# Nanobody substitutions against fucose-binding lectin II (PA-IIL)

Target, PA-IIL from Pseudomonadota: MAKQGVFTLPANISFGVTAYANSQYTETLTVLVDGVSKGTFSGTGANEVSLGHKVFNSGKGAIQVTVSAHGSASDLVSTQVVLGGKANFALLASEDGGDGDYNDCVAILNWAIG

Starting nanobody binder, numbered sequentially: QVQLVESGGGLVQSGDSLRLSCTASGRSFKFNNMGWYRQAPGKRRELVADILGGGYILYADSVKGRFTISRDNTKDTVYLQMNSLKPEDTAVYYCNAFSFEVMEDYWGKGTQVTVSS

Folding the sequences together gives this model.
């Protein structure tokens, strides 16, 4: 099984991260660049509650996103797509329970921006 | 080829401690992340602890405060110190490692930990 929540980006670029929650638990999404936490998104609610949008620098390009809820790491699924040969997206979803629908925390990474 | 070899599993009583180790070999690149997962019968494989290349550490809620992950990069080895073991910790424990250089995820064959009450 391929590792989920990990992405390689071009070095030294800006990328956006946008996150949403669909959970009774507080979702905490953490963005790590080159193994160092650079920011978090946190919140709770139903029906795609926005957790906000932040911009990060890719450093050397090693990007990892983790999600936790109620103090436990969430199970992740992720993929990367390129639209039109230029628009890059990394898509991530998480599940806090066993056999859920993988919508407890949803995130989109995109680059290039600016 | 890349191998991850776990050791340290066994049968113990509730309240006991065990230390797992996992050594990586057979590669020319370094792992960014190393960690431990476990799978109990009838359950999905779950993260126990993960340590990332920059030292960031994640634990599952059920082991927080009882288990400690560490790594020795000079030996390509990751450890899991398991204290205050409970019967619900009974599972096969798998070593995991990931490299951004090759974008590949590697797994050991697992070591059984059984905690009797």
């Amino acid at each position: 099984m391929a590792k989920q929540g990990v992405f390689t980006l071009p070095a030294n670029i800006s990328f956006g991260v946008t996150a949403y929650a669909n959970s009774q638990y507080t979702e905490t999404l953490t963005v790590l660049v080159d193994g160092v936490s650079k920011g978090t998104f946190s919140g709770t609610g139903a029906n795609e509650v926005s957790l906000g949008h932040k911009v990060f620098n890719s450093g050397k390009g090693a990007i990892q996103v983790t999600v936790s809820a109620h103090g436990s790491a969430s199970d992740l699924v992720s993929t990367q797509v390129v639209l039109g040969g230029k628009a890059n997206f990394a898509l991530l979803a998480s599940e806090d329970g066993g056999d859920g629908d993988y919508n407890d925390c949803v995130a989109i990474l995109n680059w290039a921006i600016g | 080829q890349v191998q991850l070899v776990e050791s340290g599993g066994g049968l113990v009583q509730s309240g006991d401690s065990l230390r797992l180790s996992c050594t990586a070999s057979g590669r020319s690149f370094k792992f960014n992340n190393m960690g431990w997962y476990r799978q109990a019968p009838g359950k999905r494989r779950e993260l126990v602890a993960d340590i990332l290349g920059g030292g960031y550490i994640l634990y599952a809620d059920s082991v927080k405060g009882r288990f400690t992950i560490s790594r020795d990069n000079t030996k390509d080895t990751v450890y899991l110190q398991m204290n205050s073991l409970k019967p619900e910790d009974t599972a096969v424990y798998y070593c995991n490692a990931f490299s951004f250089e090759v974008m590949e995820d590697y797994w050991g064959k697992g070591t059984q930990v059984t905690v009797s009450s």

Every structure and binding outcome here is a computed prediction rather than a measurement.

## Candidate 1

Problem: Binder G54 grazes target G35, and binder L58 rests against target T66, both from CDR2. Is G54→K + L58→N worth making?

Solution: Probably not; binding is predicted to fall sharply. No reliable pose emerges, so the new contacts are unknown. Losing leucine's nonpolar surface or adding lysine's bulk and charge could be responsible. The starting design remains the running best.

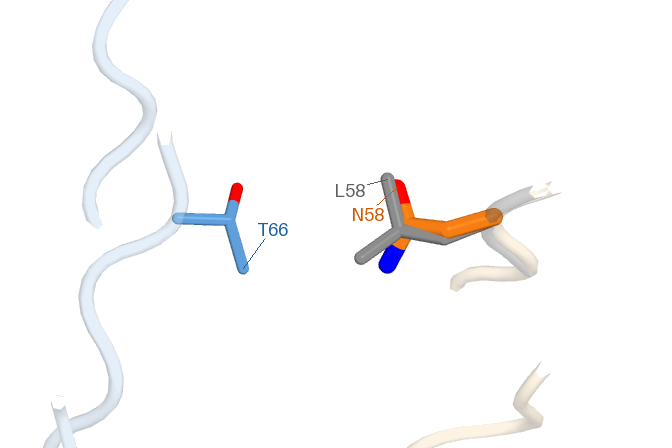
L58→N near target T66, overlaid on the earlier pose, with the old side chain gray, the new one orange and target residues blue. Each close-up shows one of several predicted models, with close polar atoms joined by dashes; the text counts only contacts that most of the models share.

## Candidate 2

Problem: Binder S99, in CDR3, makes no stable contact with the target. Is the S99→T variant predicted to bind more strongly?

Solution: Yes, it appears to, and it becomes the running best. T99 makes no stable contact either, but binder framework residue K64 gains a hydrogen bond to the backbone of target G71. Any effect of threonine is presumably indirect.

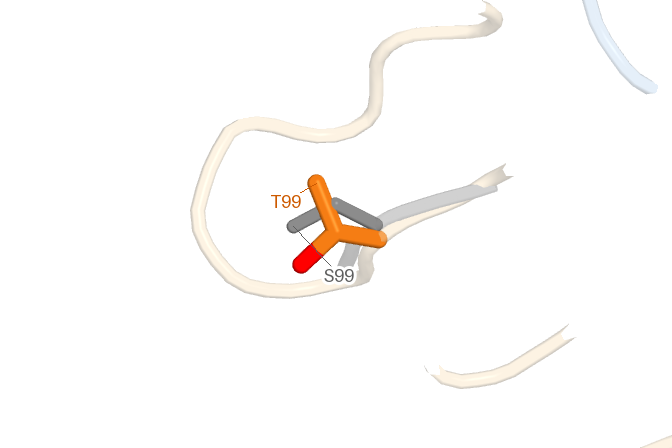
S99→T, with no target residue near enough to draw.

## Candidate 3

Problem: Binder F98, in CDR3, lies against target K3 and V6. Is F98→D tolerated without loss of predicted affinity?

Solution: No, much of the predicted affinity is lost, and the substitution is dropped. The complex cannot be modelled with confidence. Aspartate might seem a match for lysine, but the ring probably serves to cover valine and lysine's hydrocarbon stem, which a short, charged group does poorly.

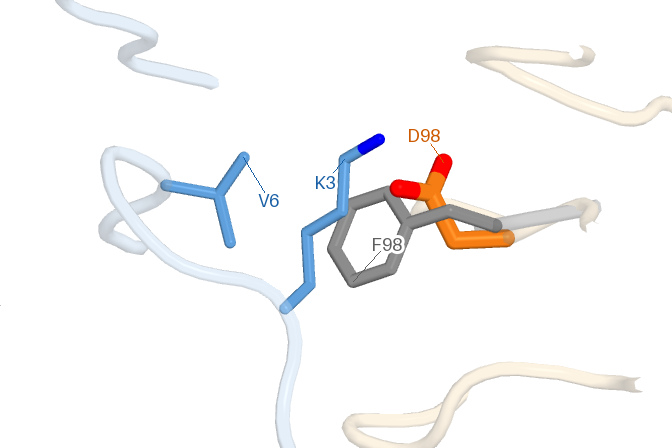
F98→D overlaid on the earlier pose, beside target K3 and V6.

## Candidate 4

Problem: Binder Y56, in CDR2, leans on target L32. How would Y56→F change the interaction?

Solution: It is predicted to strengthen it, giving a new running best. F56 touches target T30 as well as L32. Without the hydroxyl, the ring may settle more easily across this strand's nonpolar groups.

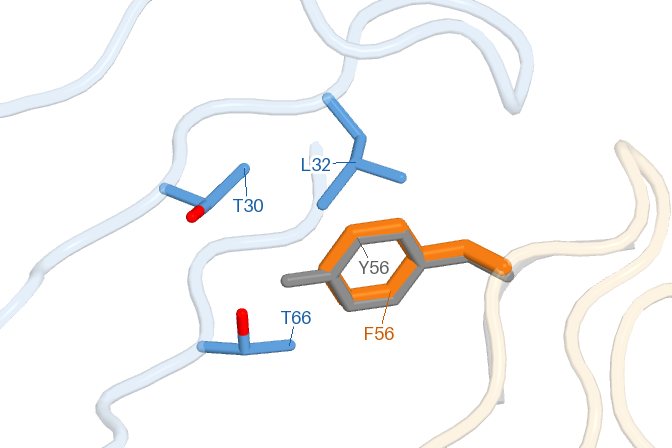
Y56→F beside target T30, L32 and T66.

## Candidate 5

Problem: Binder N96, in CDR3, only brushes target K3. Tighter or looser binding after N96→A?

Solution: Much looser, by prediction, so N96 stays. A96 has no consistent target contact. Losing so faint a contact hardly explains the drop; asparagine may help support the loop or the polar surroundings of target K3.

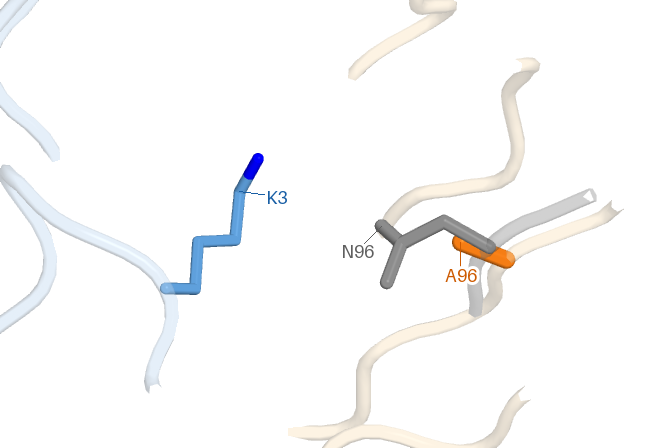
N96→A near target K3.

## Candidate 6

Problem: Binder F56 covers target T30 and L32, while binder Y59, also in CDR2, forms a backbone-to-backbone hydrogen bond with target A73. Is F56→Y + Y59→H worth making?

Solution: Probably not; binding is predicted to fall, and neither substitution is kept. Y56 retains only L32, H59 merely skims target G71, S72 and A73, and binder K64 loses its hold on G71. Undoing candidate 4 and weakening the grip on this target loop could both contribute.

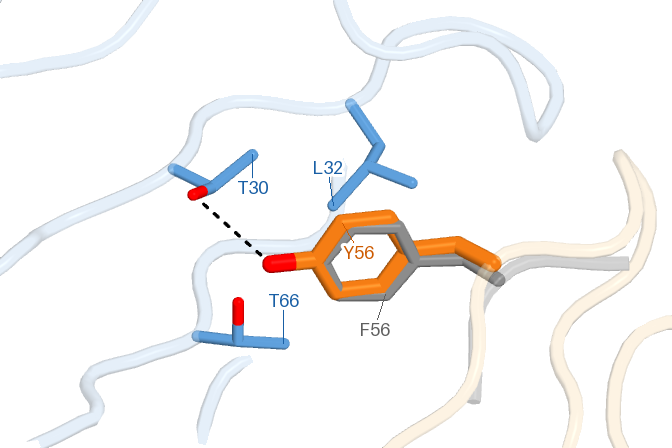
F56→Y beside target T30, L32 and T66.

## Candidate 7

Problem: Binder N33, in CDR1, hydrogen-bonds to target Q64. In CDR3, T99 has no lasting target contact and D105 sits against target K3. Is N33→P + T99→S + D105→E predicted to bind more strongly?

Solution: Yes, it appears to, and all three enter the running best. P33 gives up the Q64 bond and joins E105 against K3, while S99 stays clear of the target. Proline's ring and glutamate's longer acidic chain may enclose the lysine better, though neither is tested alone.

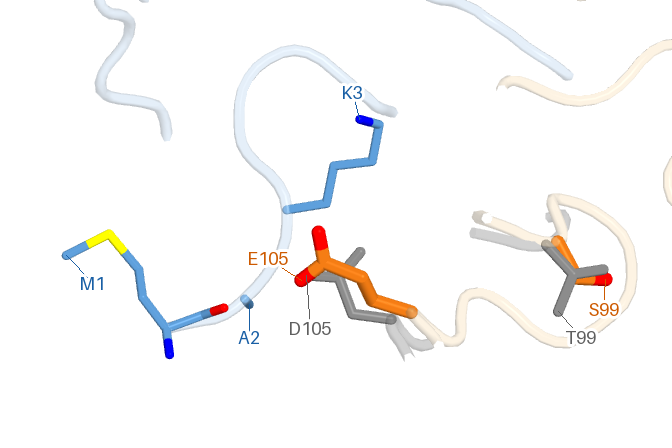
D105→E and T99→S, with target M1, A2 and K3.

## Candidate 8

Problem: Binder L52, in CDR2, nestles against target L32 and Q64. Is L52→I tolerated without loss of predicted affinity?

Solution: Yes, and predicted affinity even improves, so I52 is carried forward. It keeps both contacts and adds target G35. Branching closer to the backbone probably gives a snugger fit for the same hydrophobic volume.

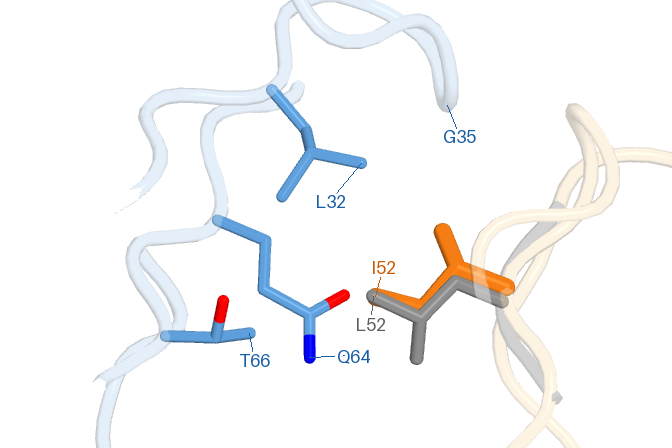
L52→I among target L32, G35, Q64 and T66.

## Candidate 9

Problem: Binder G54 now shares a backbone hydrogen bond with target G35. Binder F100, in CDR3, lies on target V6, A62 and I63. How would G54→E + F100→Y change the interaction?

Solution: The model expects it to strengthen, and this becomes the running best. E54 makes no stable contact, and binder I52 leaves target Q64. Y100 now touches G35, A62 and Q64 and hydrogen-bonds to Q64. A ring with a polar tip plausibly suits this partly polar patch, but the pair cannot be separated here.

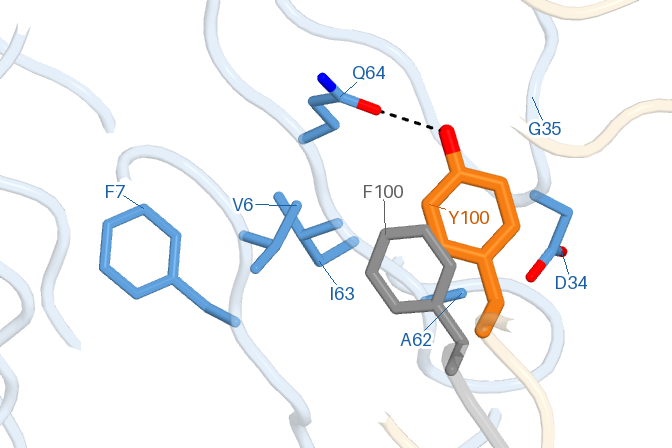
F100→Y among target V6, F7, D34, G35, A62, I63 and Q64.

## Candidate 10

Problem: Binder Y59 is hydrogen-bonded to target A73, backbone to backbone. Tighter or looser binding after Y59→V?

Solution: Neither, really, in the prediction, and Y59 stays. V59 preserves the bond, although binder K64 no longer presses against target G71. A backbone bond needs no particular side chain, provided the chain stays in place, which may explain the tolerance.

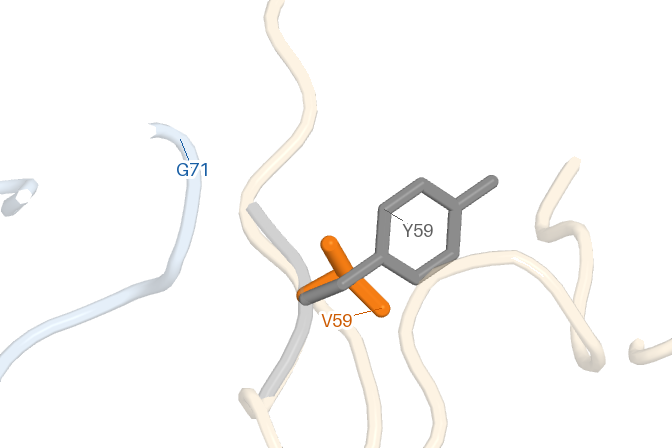
Y59→V near target G71.

## Candidate 11

Problem: Binder F31 (CDR1) and G53 (CDR2) both graze target G35. Binder Y100 spans target G35, A62 and Q64, hydrogen-bonding to Q64. Is F31→M + G53→S + Y100→S worth making?

Solution: Probably not; a large fall in binding is predicted, and the candidate is set aside. M31 has no stable contact, S53 still grazes G35, and S100 scarcely reaches A62. Binder I52, F56 and F98 each lose a contact, though others form elsewhere. The missing tyrosine is a likely cause, but it is not isolated.

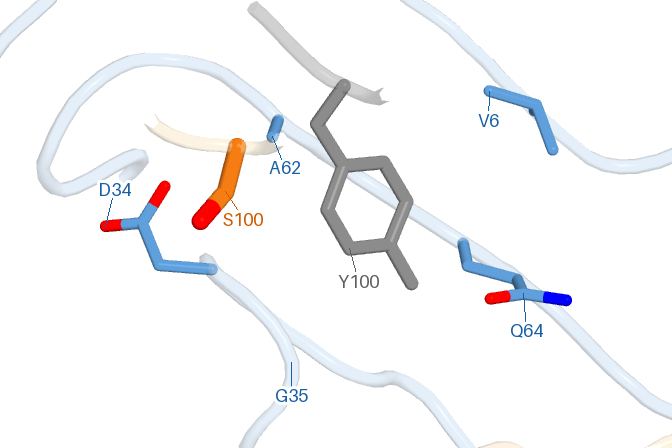
Y100→S with target V6, D34, G35, A62 and Q64.

## Candidate 12

Problem: Binder F31 skims target G35, binder F56 covers target T30, L32 and T66, and binder E105 adjoins target K3. Is F31→L + F56→Y + E105→D predicted to bind more strongly?

Solution: No, it appears comparable, so the running best stands. L31 brushes target D34 and G35. Y56 keeps the ring's contacts and hydrogen-bonds to both threonines, while D105 bonds to the backbone of K3. The new bonds may only repay the cost of taking polar groups out of water, or the substitutions may offset one another.

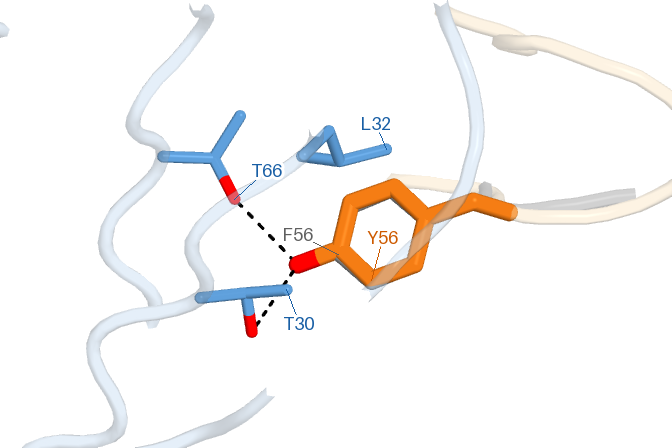
F56→Y with target T30, L32 and T66.

## Candidate 13

Problem: Binder F31 lightly touches target G35, while binder Y100 contacts G35 and A62 and bonds to target Q64. Is F31→Y + Y100→I tolerated without loss of predicted affinity?

Solution: No, predicted affinity drops steeply, and both are discarded. Y31 is as marginal as F31 was. I100 holds only A62, and binder I52 loses G35. This suggests that hydrophobicity alone cannot replace tyrosine's reach and hydroxyl, although Y31 may contribute.

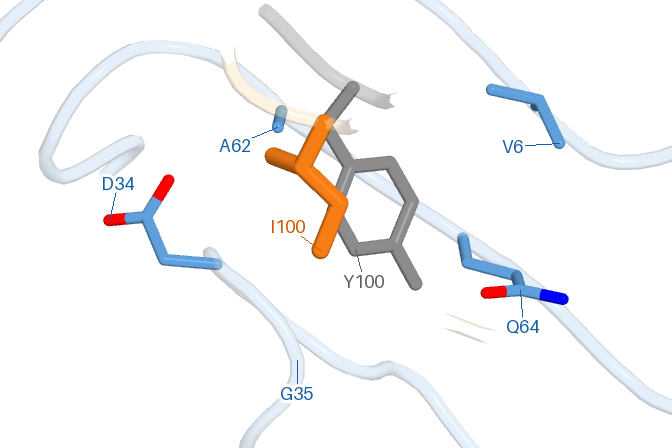
Y100→I with target V6, D34, G35, A62 and Q64.

## Candidate 14

Problem: Binder Y100 lies across target G35 and A62 and hydrogen-bonds to target Q64. How would Y100→A change the interaction?

Solution: It is predicted to weaken it greatly, so tyrosine stays. A100 touches only A62, and binder I52 regains Q64 without making up the loss. This lone substitution ties the drop to the tyrosine side chain, probably through both its ring and its bond.

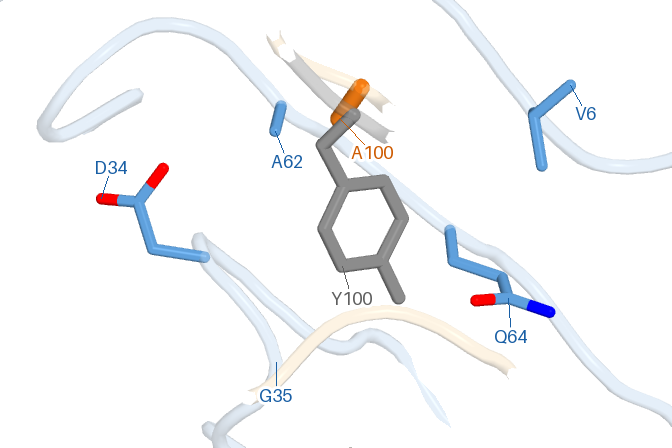
Y100→A with target V6, D34, G35, A62 and Q64.

## Candidate 15

Problem: In CDR3, binder F98 rests on target K3 and V6, and binder M103 stretches along target V6, F7 and T8. Tighter or looser binding after F98→W + M103→L?

Solution: Far looser, according to the model, and neither is retained. W98 keeps only V6, while L103 touches target T8 and A62. Binder Y100 loses its bond to target Q64, although binder N96 gains one to K3. A bulkier ring and a branched replacement for flexible methionine may shift the loop, but either could dominate.

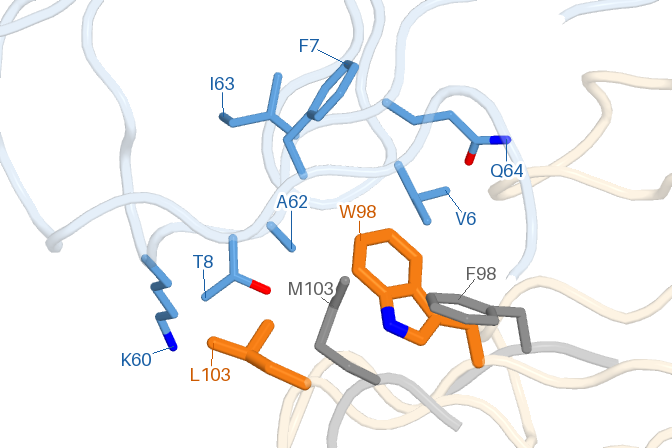
M103→L and F98→W near target V6, F7, T8, K60, A62, I63 and Q64.

## Candidate 16

Problem: Binder Y100 combines contact with target G35 and A62 with a hydrogen bond to target Q64. Is Y100→Q worth making?

Solution: Probably not; binding is predicted to fall a long way, leaving the running best unchanged. Q100 contacts only A62, and binder I52 loses G35. Glutamine can form hydrogen bonds but makes none to Q64 here, perhaps because it lacks the length and rigidity that position tyrosine's hydroxyl.

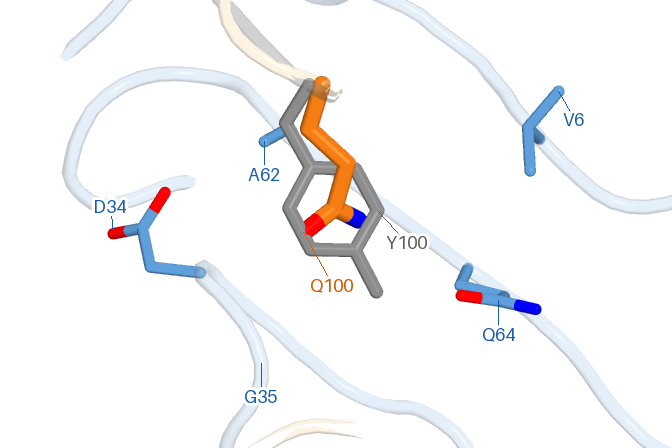
Y100→Q with target V6, D34, G35, A62 and Q64.

## Candidate 17

Problem: Binder P33 abuts target K3, binder I52 touches target L32 and G35, and binder Y100 meets target G35, A62 and Q64. Is P33→N + I52→L + Y100→F predicted to bind more strongly?

Solution: No, it appears to bind much more weakly and is not kept. N33 bonds to Q64 again, L52 only grazes target L32, Q64 and T66, and F100 returns to target V6, A62 and I63. Binder M103 loses target V6 and F7. Restoring these starting residues seems to loosen the packing more than the regained hydrogen bonds can offset.

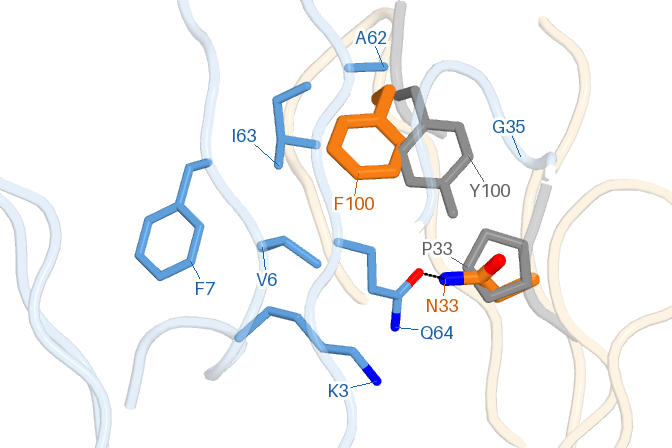
Y100→F and P33→N with target K3, V6, F7, G35, A62, I63 and Q64.

## What this target favors

Candidate 9 is the best overall, with a confidently modelled interface and far stronger predicted binding than the start. It carries N33→P + L52→I + G54→E + Y56→F + F100→Y + D105→E.

Final sequence: QVQLVESGGGLVQSGDSLRLSCTASGRSFKFNPMGWYRQAPGKRRELVADIIGEGFILYADSVKGRFTISRDNTKDTVYLQMNSLKPEDTAVYYCNAFSYEVMEEYWGKGTQVTVSS

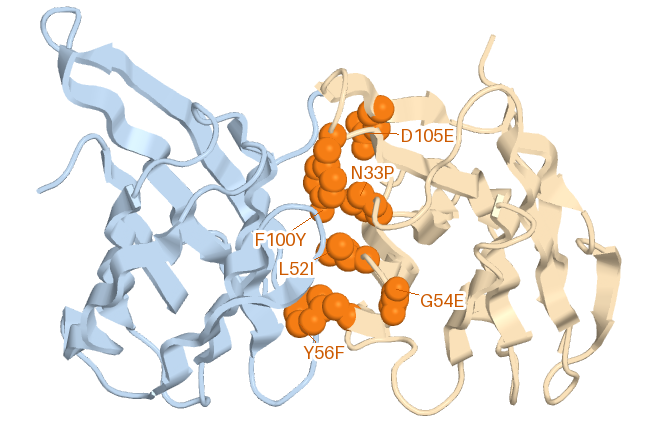
The final complex, with the target pale blue, the binder pale orange and side chains that differ from the start as orange spheres.

The predictions favor tyrosine at binder position 100, covering target G35 and A62 while bonding to Q64. Alanine and glutamine each fare much worse there, as do combinations containing serine, isoleucine or phenylalanine.

Around target K3 and the V6–T8 strand, they favor nonpolar cover from binder P33, F98 and M103, with acidic side chains nearby: D50 forms a salt bridge with K3, and E105 lies against it. Avoid aspartate at 98, alanine at 96, and W98 paired with L103.

Target T30, L32 and T66 suit hydrophobic partners: binder I52, an aromatic ring at 56 and L58. At target G71–A73, preserve the hydrogen bonds from binder D61, K64 and the backbone of position 59, where valine is tolerated. Overall, the predictions favor close packing, and extra hydrogen bonds do not reliably improve on it.